The target was a type II toxin-antitoxin system RelE/ParE family toxin from Verrucomicrobiota.

Target sequence: MDVRIEDSAERDLLNGFWFYEDQDPGMGEYFLTKIREEIQELAGCGGVHRKRHGFHFCPARRFPHGFYYQITSETVKVYAVLDCRRSPRWIRRQLNSR

Starting minibinder sequence: LIEQAKATMRQIKRTVRTLLYVMFNEVRGNHASPATKARIASLFKELMRLRRKYKRLMKQIDKLLGNQ

All structures and binding effects described here were predicted by computation, and none was measured.

The first variant carried L20N+M23V in the binder's first helix. Leu20 had rested against target Glu10 and Leu13, and Met23 against target Leu32 and Arg36, with a backbone hydrogen bond to the latter. Predicted binding was greatly diminished, and the starting design remained the parent. The variant could not be placed reliably on the target, so its contacts were unknown. Loss of nonpolar surface was a plausible cause, though the two mutations could not be separated.

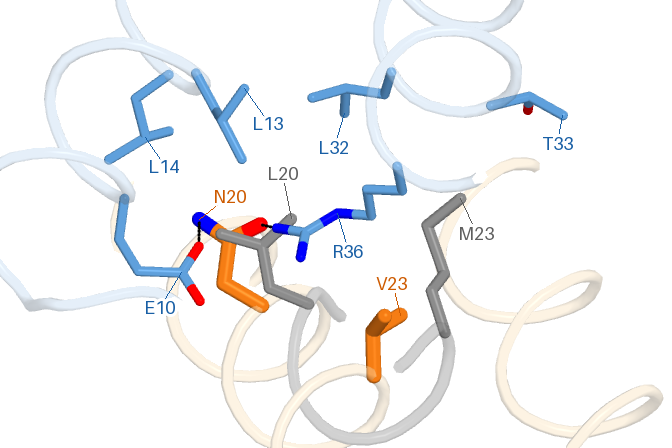
L20N+M23V beside target Glu10, Leu13, Leu32 and Arg36, with old side chains in gray, new ones in orange and target residues in blue. Only one of the repeated predictions is pictured each time, with dashes for its possible hydrogen bonds; only those that persist from model to model count as bonds in the text.

R51M, in the second helix, replaced an arginine that touched target Trp18 and formed a salt bridge with target Asp22. Modelled binding improved, and this variant became the parent. Met51 lay against target Phe17 and Trp18, while binder Tyr54 gained contact with Trp18 and binder Met48 lost Phe17. A flexible, nonpolar side chain probably suited these aromatic rings well enough to outweigh the lost salt bridge.

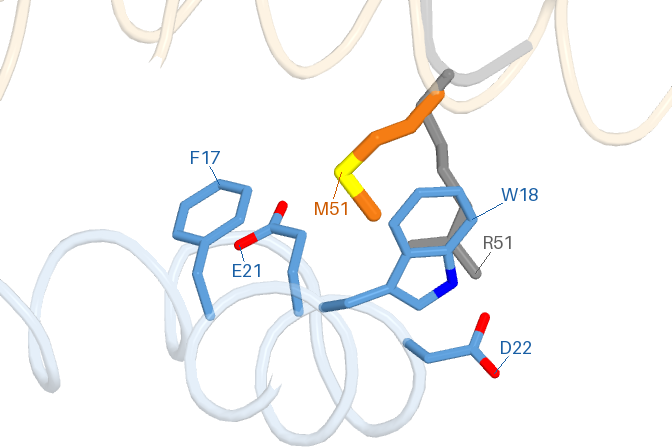
R51M beside target Phe17, Trp18, Glu21 and Asp22.

E26K reversed the charge of a first-helix residue with no persistent target contact. It seemed to leave predicted affinity intact and was not retained. Lys26 also made no lasting contact, which presumably explained the tolerance.

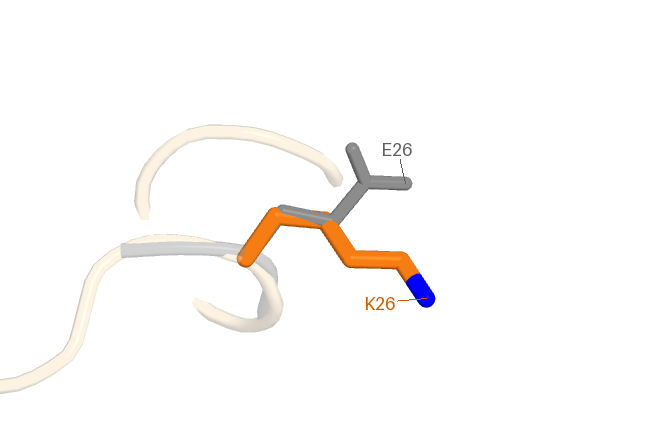
E26K, with no target residue near enough to show.

V16F enlarged a first-helix side chain that had touched only target Leu14. Its computed effect on binding, judged against the parent, was a large improvement, and it was carried forward. Phe16 kept that contact and also reached target Glu10, Leu13, Phe17 and Leu32. The ring apparently filled a mostly hydrophobic space that valine was too short to occupy.

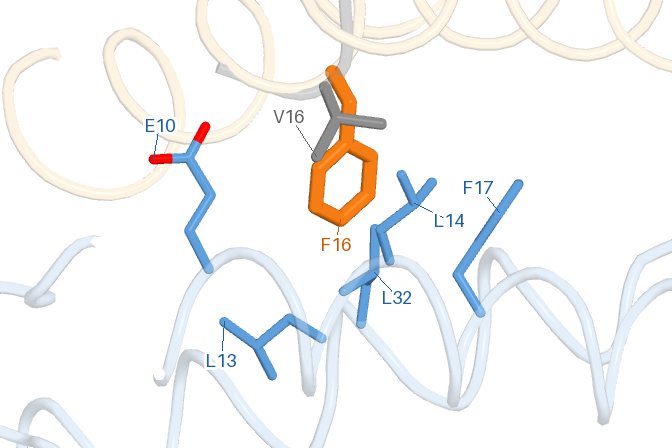
V16F among target Glu10, Leu13, Leu14, Phe17 and Leu32.

I12V shortened a first-helix residue that, in the new parent, met target Leu14 and Trp18. The prediction was for little or no change in binding, and Ile12 stayed. Val12 held on to Leu14 alone, suggesting that the Trp18 contact from this position contributed little.

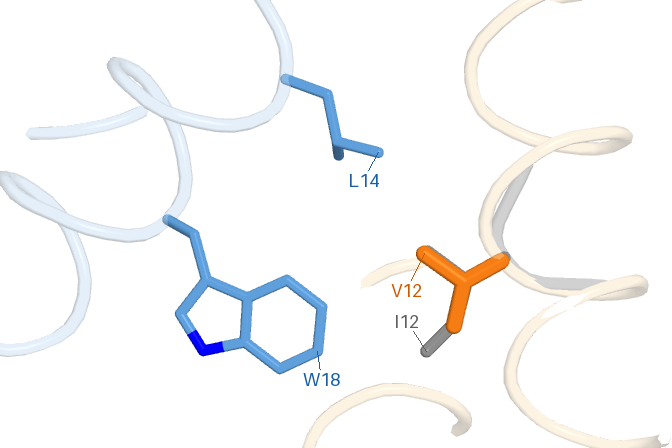
I12V beside target Leu14 and Trp18.

F16A+R17P altered both the ring lying among the target's leucines and the adjacent binder Arg17, which formed salt bridges with target Asp7 and Glu10. With the pair introduced, predicted affinity fell sharply, and the parent was kept. Ala16 reached only target Leu14, and Pro17 merely grazed Glu10. Contacts also shifted at binder Ile12, Leu20 and Phe24. Lost packing, lost charge pairing and distortion by proline, which cannot donate a helical backbone hydrogen bond, may all have contributed.

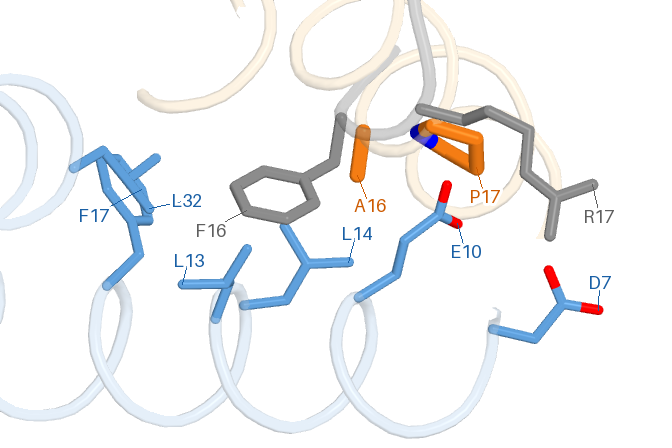
F16A+R17P with target Asp7, Glu10, Leu13, Leu14, Phe17 and Leu32.

L64A was examined at a second-helix position that made no stable contact with the target. Computed binding was essentially unaffected, and the mutation was not adopted. Ala64 likewise lay outside the interface, where side-chain size seemed to matter little.

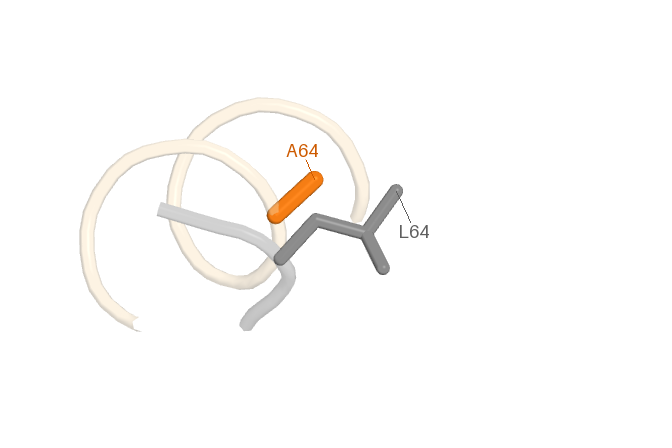
L64A, with no target residue within drawing range.

R17S+L20P replaced the binder arginine paired with target Asp7 and Glu10 and the leucine resting on target Glu10 and Leu13. Modelled binding deteriorated severely, and the variant was discarded. No dependable bound arrangement emerged from which to read contacts. Proline may have disrupted the first helix, and serine could not supply arginine's charge, but neither effect was isolated.

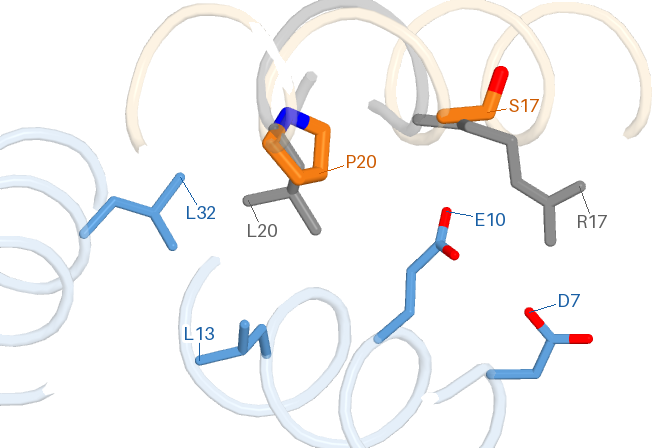
R17S+L20P overlaid on the parent's pose, with target Asp7, Glu10, Leu13 and Leu32.

F24S+K55R changed a residue in each helix. Binder Phe24 had nestled against target Ile5, Arg36, Ile39 and Gln40, with a backbone hydrogen bond to Gln40, and binder Lys55 had paired with target Asp22. The combination appeared to diminish predicted affinity greatly and was rejected. Ser24 only brushed Arg36 and Gln40, and the binder's loop residues Val27 and Gly29 lost their backbone hydrogen bonds to Arg36, although Met23 gained target Thr33. Because Arg55 preserved the salt bridge, removal of the aromatic ring was the likelier cause.

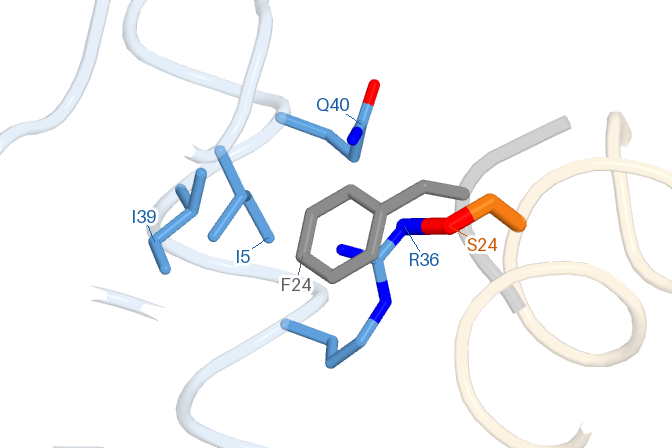
F24S beside target Ile5, Arg36, Ile39 and Gln40.

M51R restored the original arginine where methionine lay against target Phe17 and Trp18. Relative to the parent, the effect was a reduction in predicted binding, so Met51 stayed. Arg51 touched Trp18 and recovered the salt bridge to target Asp22 but lost Phe17, again suggesting that covering both rings was worth more than the charge pair.

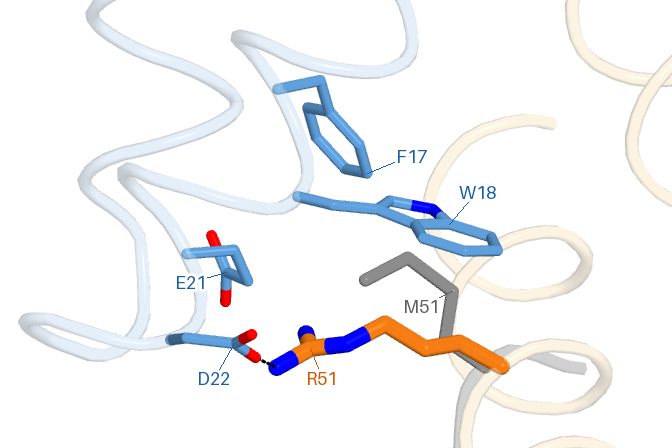
M51R with target Phe17, Trp18, Glu21 and Asp22.

M51L exchanged the same methionine, with its two aromatic contacts, for a branched nonpolar residue. Binding was expected to be worse, and the parent stood. Leu51 still touched target Phe17 and Trp18, while binder Ile12 lost Trp18. That loss had been tolerated in I12V, so the contacts did not readily explain the result. Methionine's longer, unbranched chain may simply have fitted the rings better.

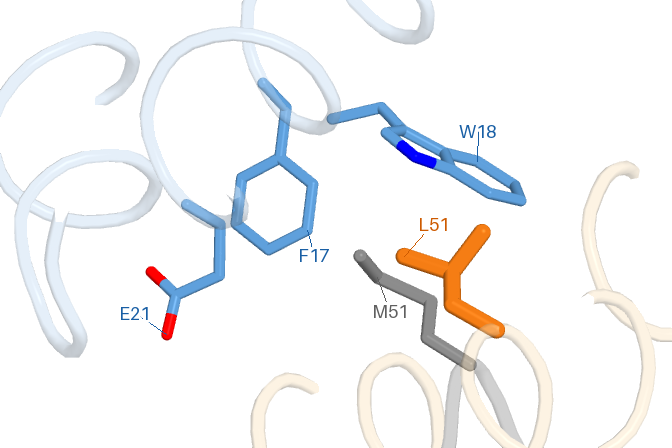
M51L beside target Phe17, Trp18 and Glu21.

I12L moved the branch point of the binder side chain adjoining target Leu14 and Trp18. With it introduced, computed affinity held steady, and the parent was unchanged. Leu12 made the same contacts, consistent with a site that accepted several aliphatic shapes.

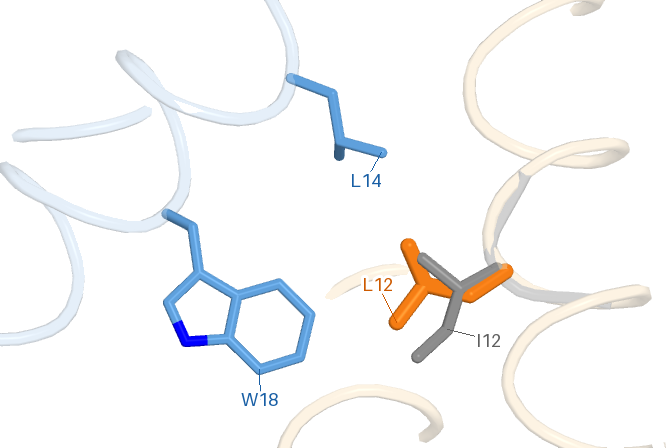
I12L next to target Leu14 and Trp18.

R14Q removed a positive charge from a first-helix position with no sustained target contact. Predicted binding was about the same, and the mutation was not kept. Gln14 did not engage the target either, so this charge was probably dispensable.

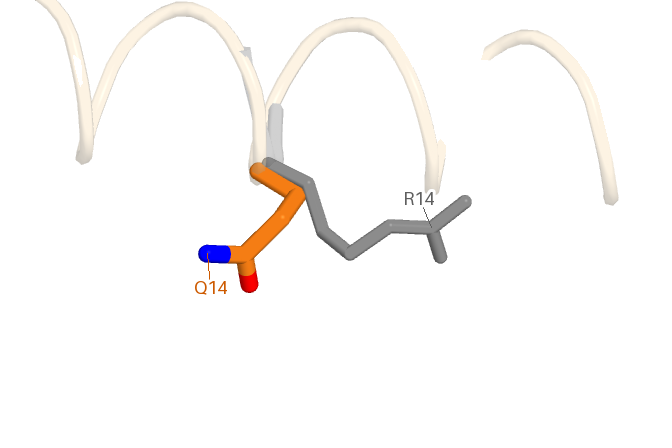
R14Q, with no target residue close enough to appear.

R17K+F24N combined a conservative change opposite target Asp7 and Glu10 with a polar replacement for the ring that met target Ile5, Arg36, Ile39 and Gln40. Modelled binding deteriorated, and the variant was set aside. Lys17 kept both salt bridges, though not the packing against Glu10. Asn24 touched only Arg36, and binder Val27 lost its hold on that residue. As with serine, the evidence pointed toward a need for nonpolar bulk at position 24, although that position was never mutated alone.

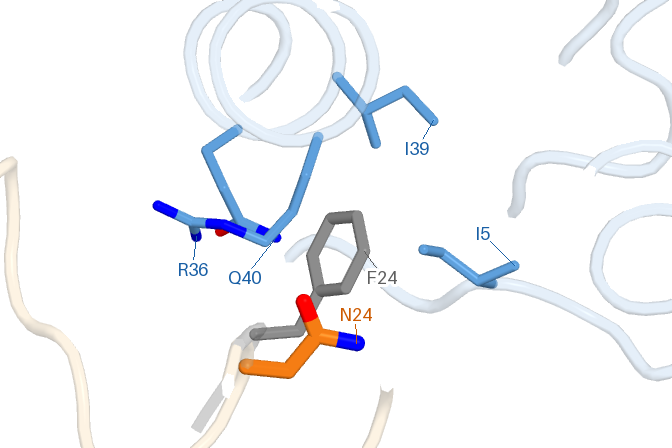
F24N with target Ile5, Arg36, Ile39 and Gln40.

Y54F removed the hydroxyl from a second-helix tyrosine lying against target Trp18. It seemed to leave computed affinity intact, and Tyr54 was retained. Phe54 met Trp18 as well, implying that the ring was sufficient for this contact.

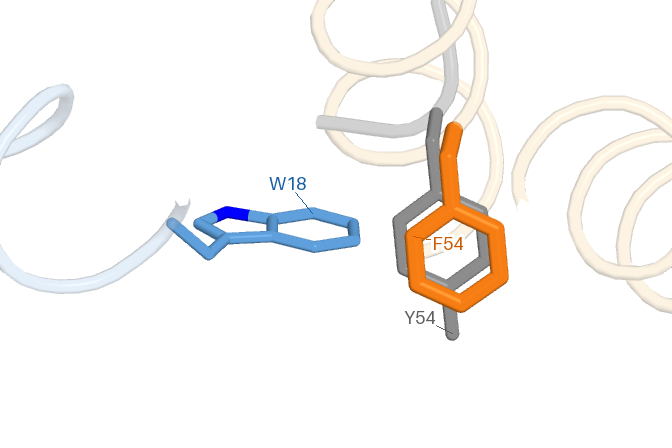
Y54F beside target Trp18.

M48R+G66N altered two second-helix residues: Met48, which touched target Glu21, and Gly66, which had no regular partner on the target. Judged against the parent, the predicted effect on binding was an improvement, and both mutations were kept. Arg48 still contacted Glu21 and added a salt bridge to target Glu29, whereas Asn66 remained uninvolved. A positive charge near these two glutamates was the more plausible source of the gain, but no variant isolated it.

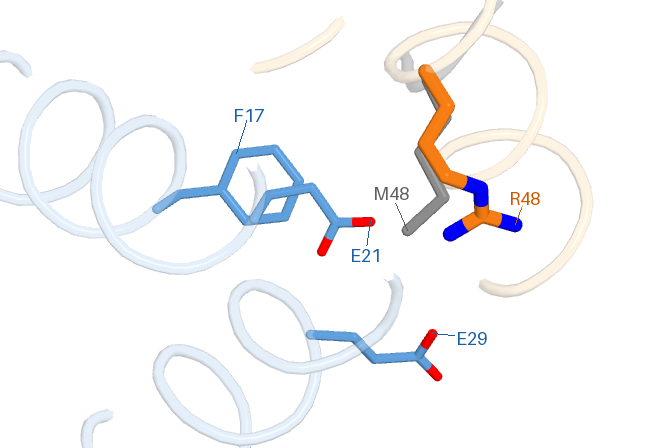
M48R among target Phe17, Glu21 and Glu29.

The best design overall therefore carried V16F+M48R+R51M+G66N. It was predicted to bind far better than the starting design, and its interface was modelled with confidence.

Final sequence: LIEQAKATMRQIKRTFRTLLYVMFNEVRGNHASPATKARIASLFKELRRLMRKYKRLMKQIDKLLNNQ

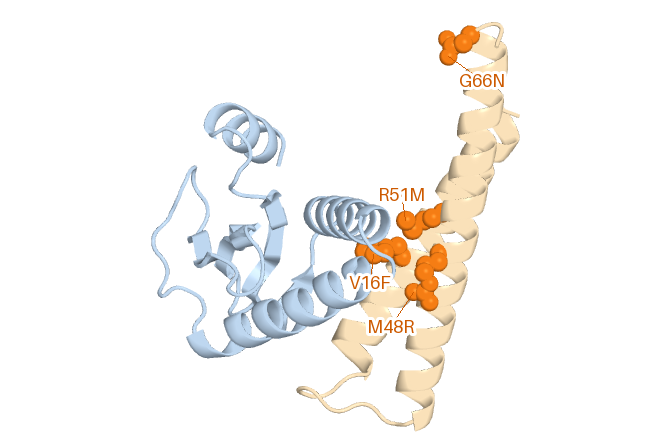
The final complex, with the target in pale blue, the binder in pale orange and side chains differing from the start as orange spheres.

Against this target, the predictions favored a hydrophobic center bordered by complementary charges. The clearest preference was for a large aromatic residue at binder position 16, facing target Leu13, Leu14, Phe17 and Leu32, with binder Leu20, Met23 and Phe44 extending the nonpolar surface. Methionine was preferred to both arginine and leucine at position 51, over target Phe17 and Trp18. Paired mutations also supported keeping Phe24 against target Ile5 and Ile39, where it may have helped the binder's loop hold target Arg36.

Around this center, the favored design placed positive side chains opposite the target's acidic residues: Arg17 at Asp7 and Glu10, Arg48 at Glu29, and Lys55 at Asp22. Binder positions 12 and 54 tolerated conservative changes, and the mutations tried at 14, 26 and 64 made little difference. The predictions disfavored variants that put proline in the first helix or placed smaller or polar residues at positions 16, 20, 23 and 24, although these were all tested in pairs.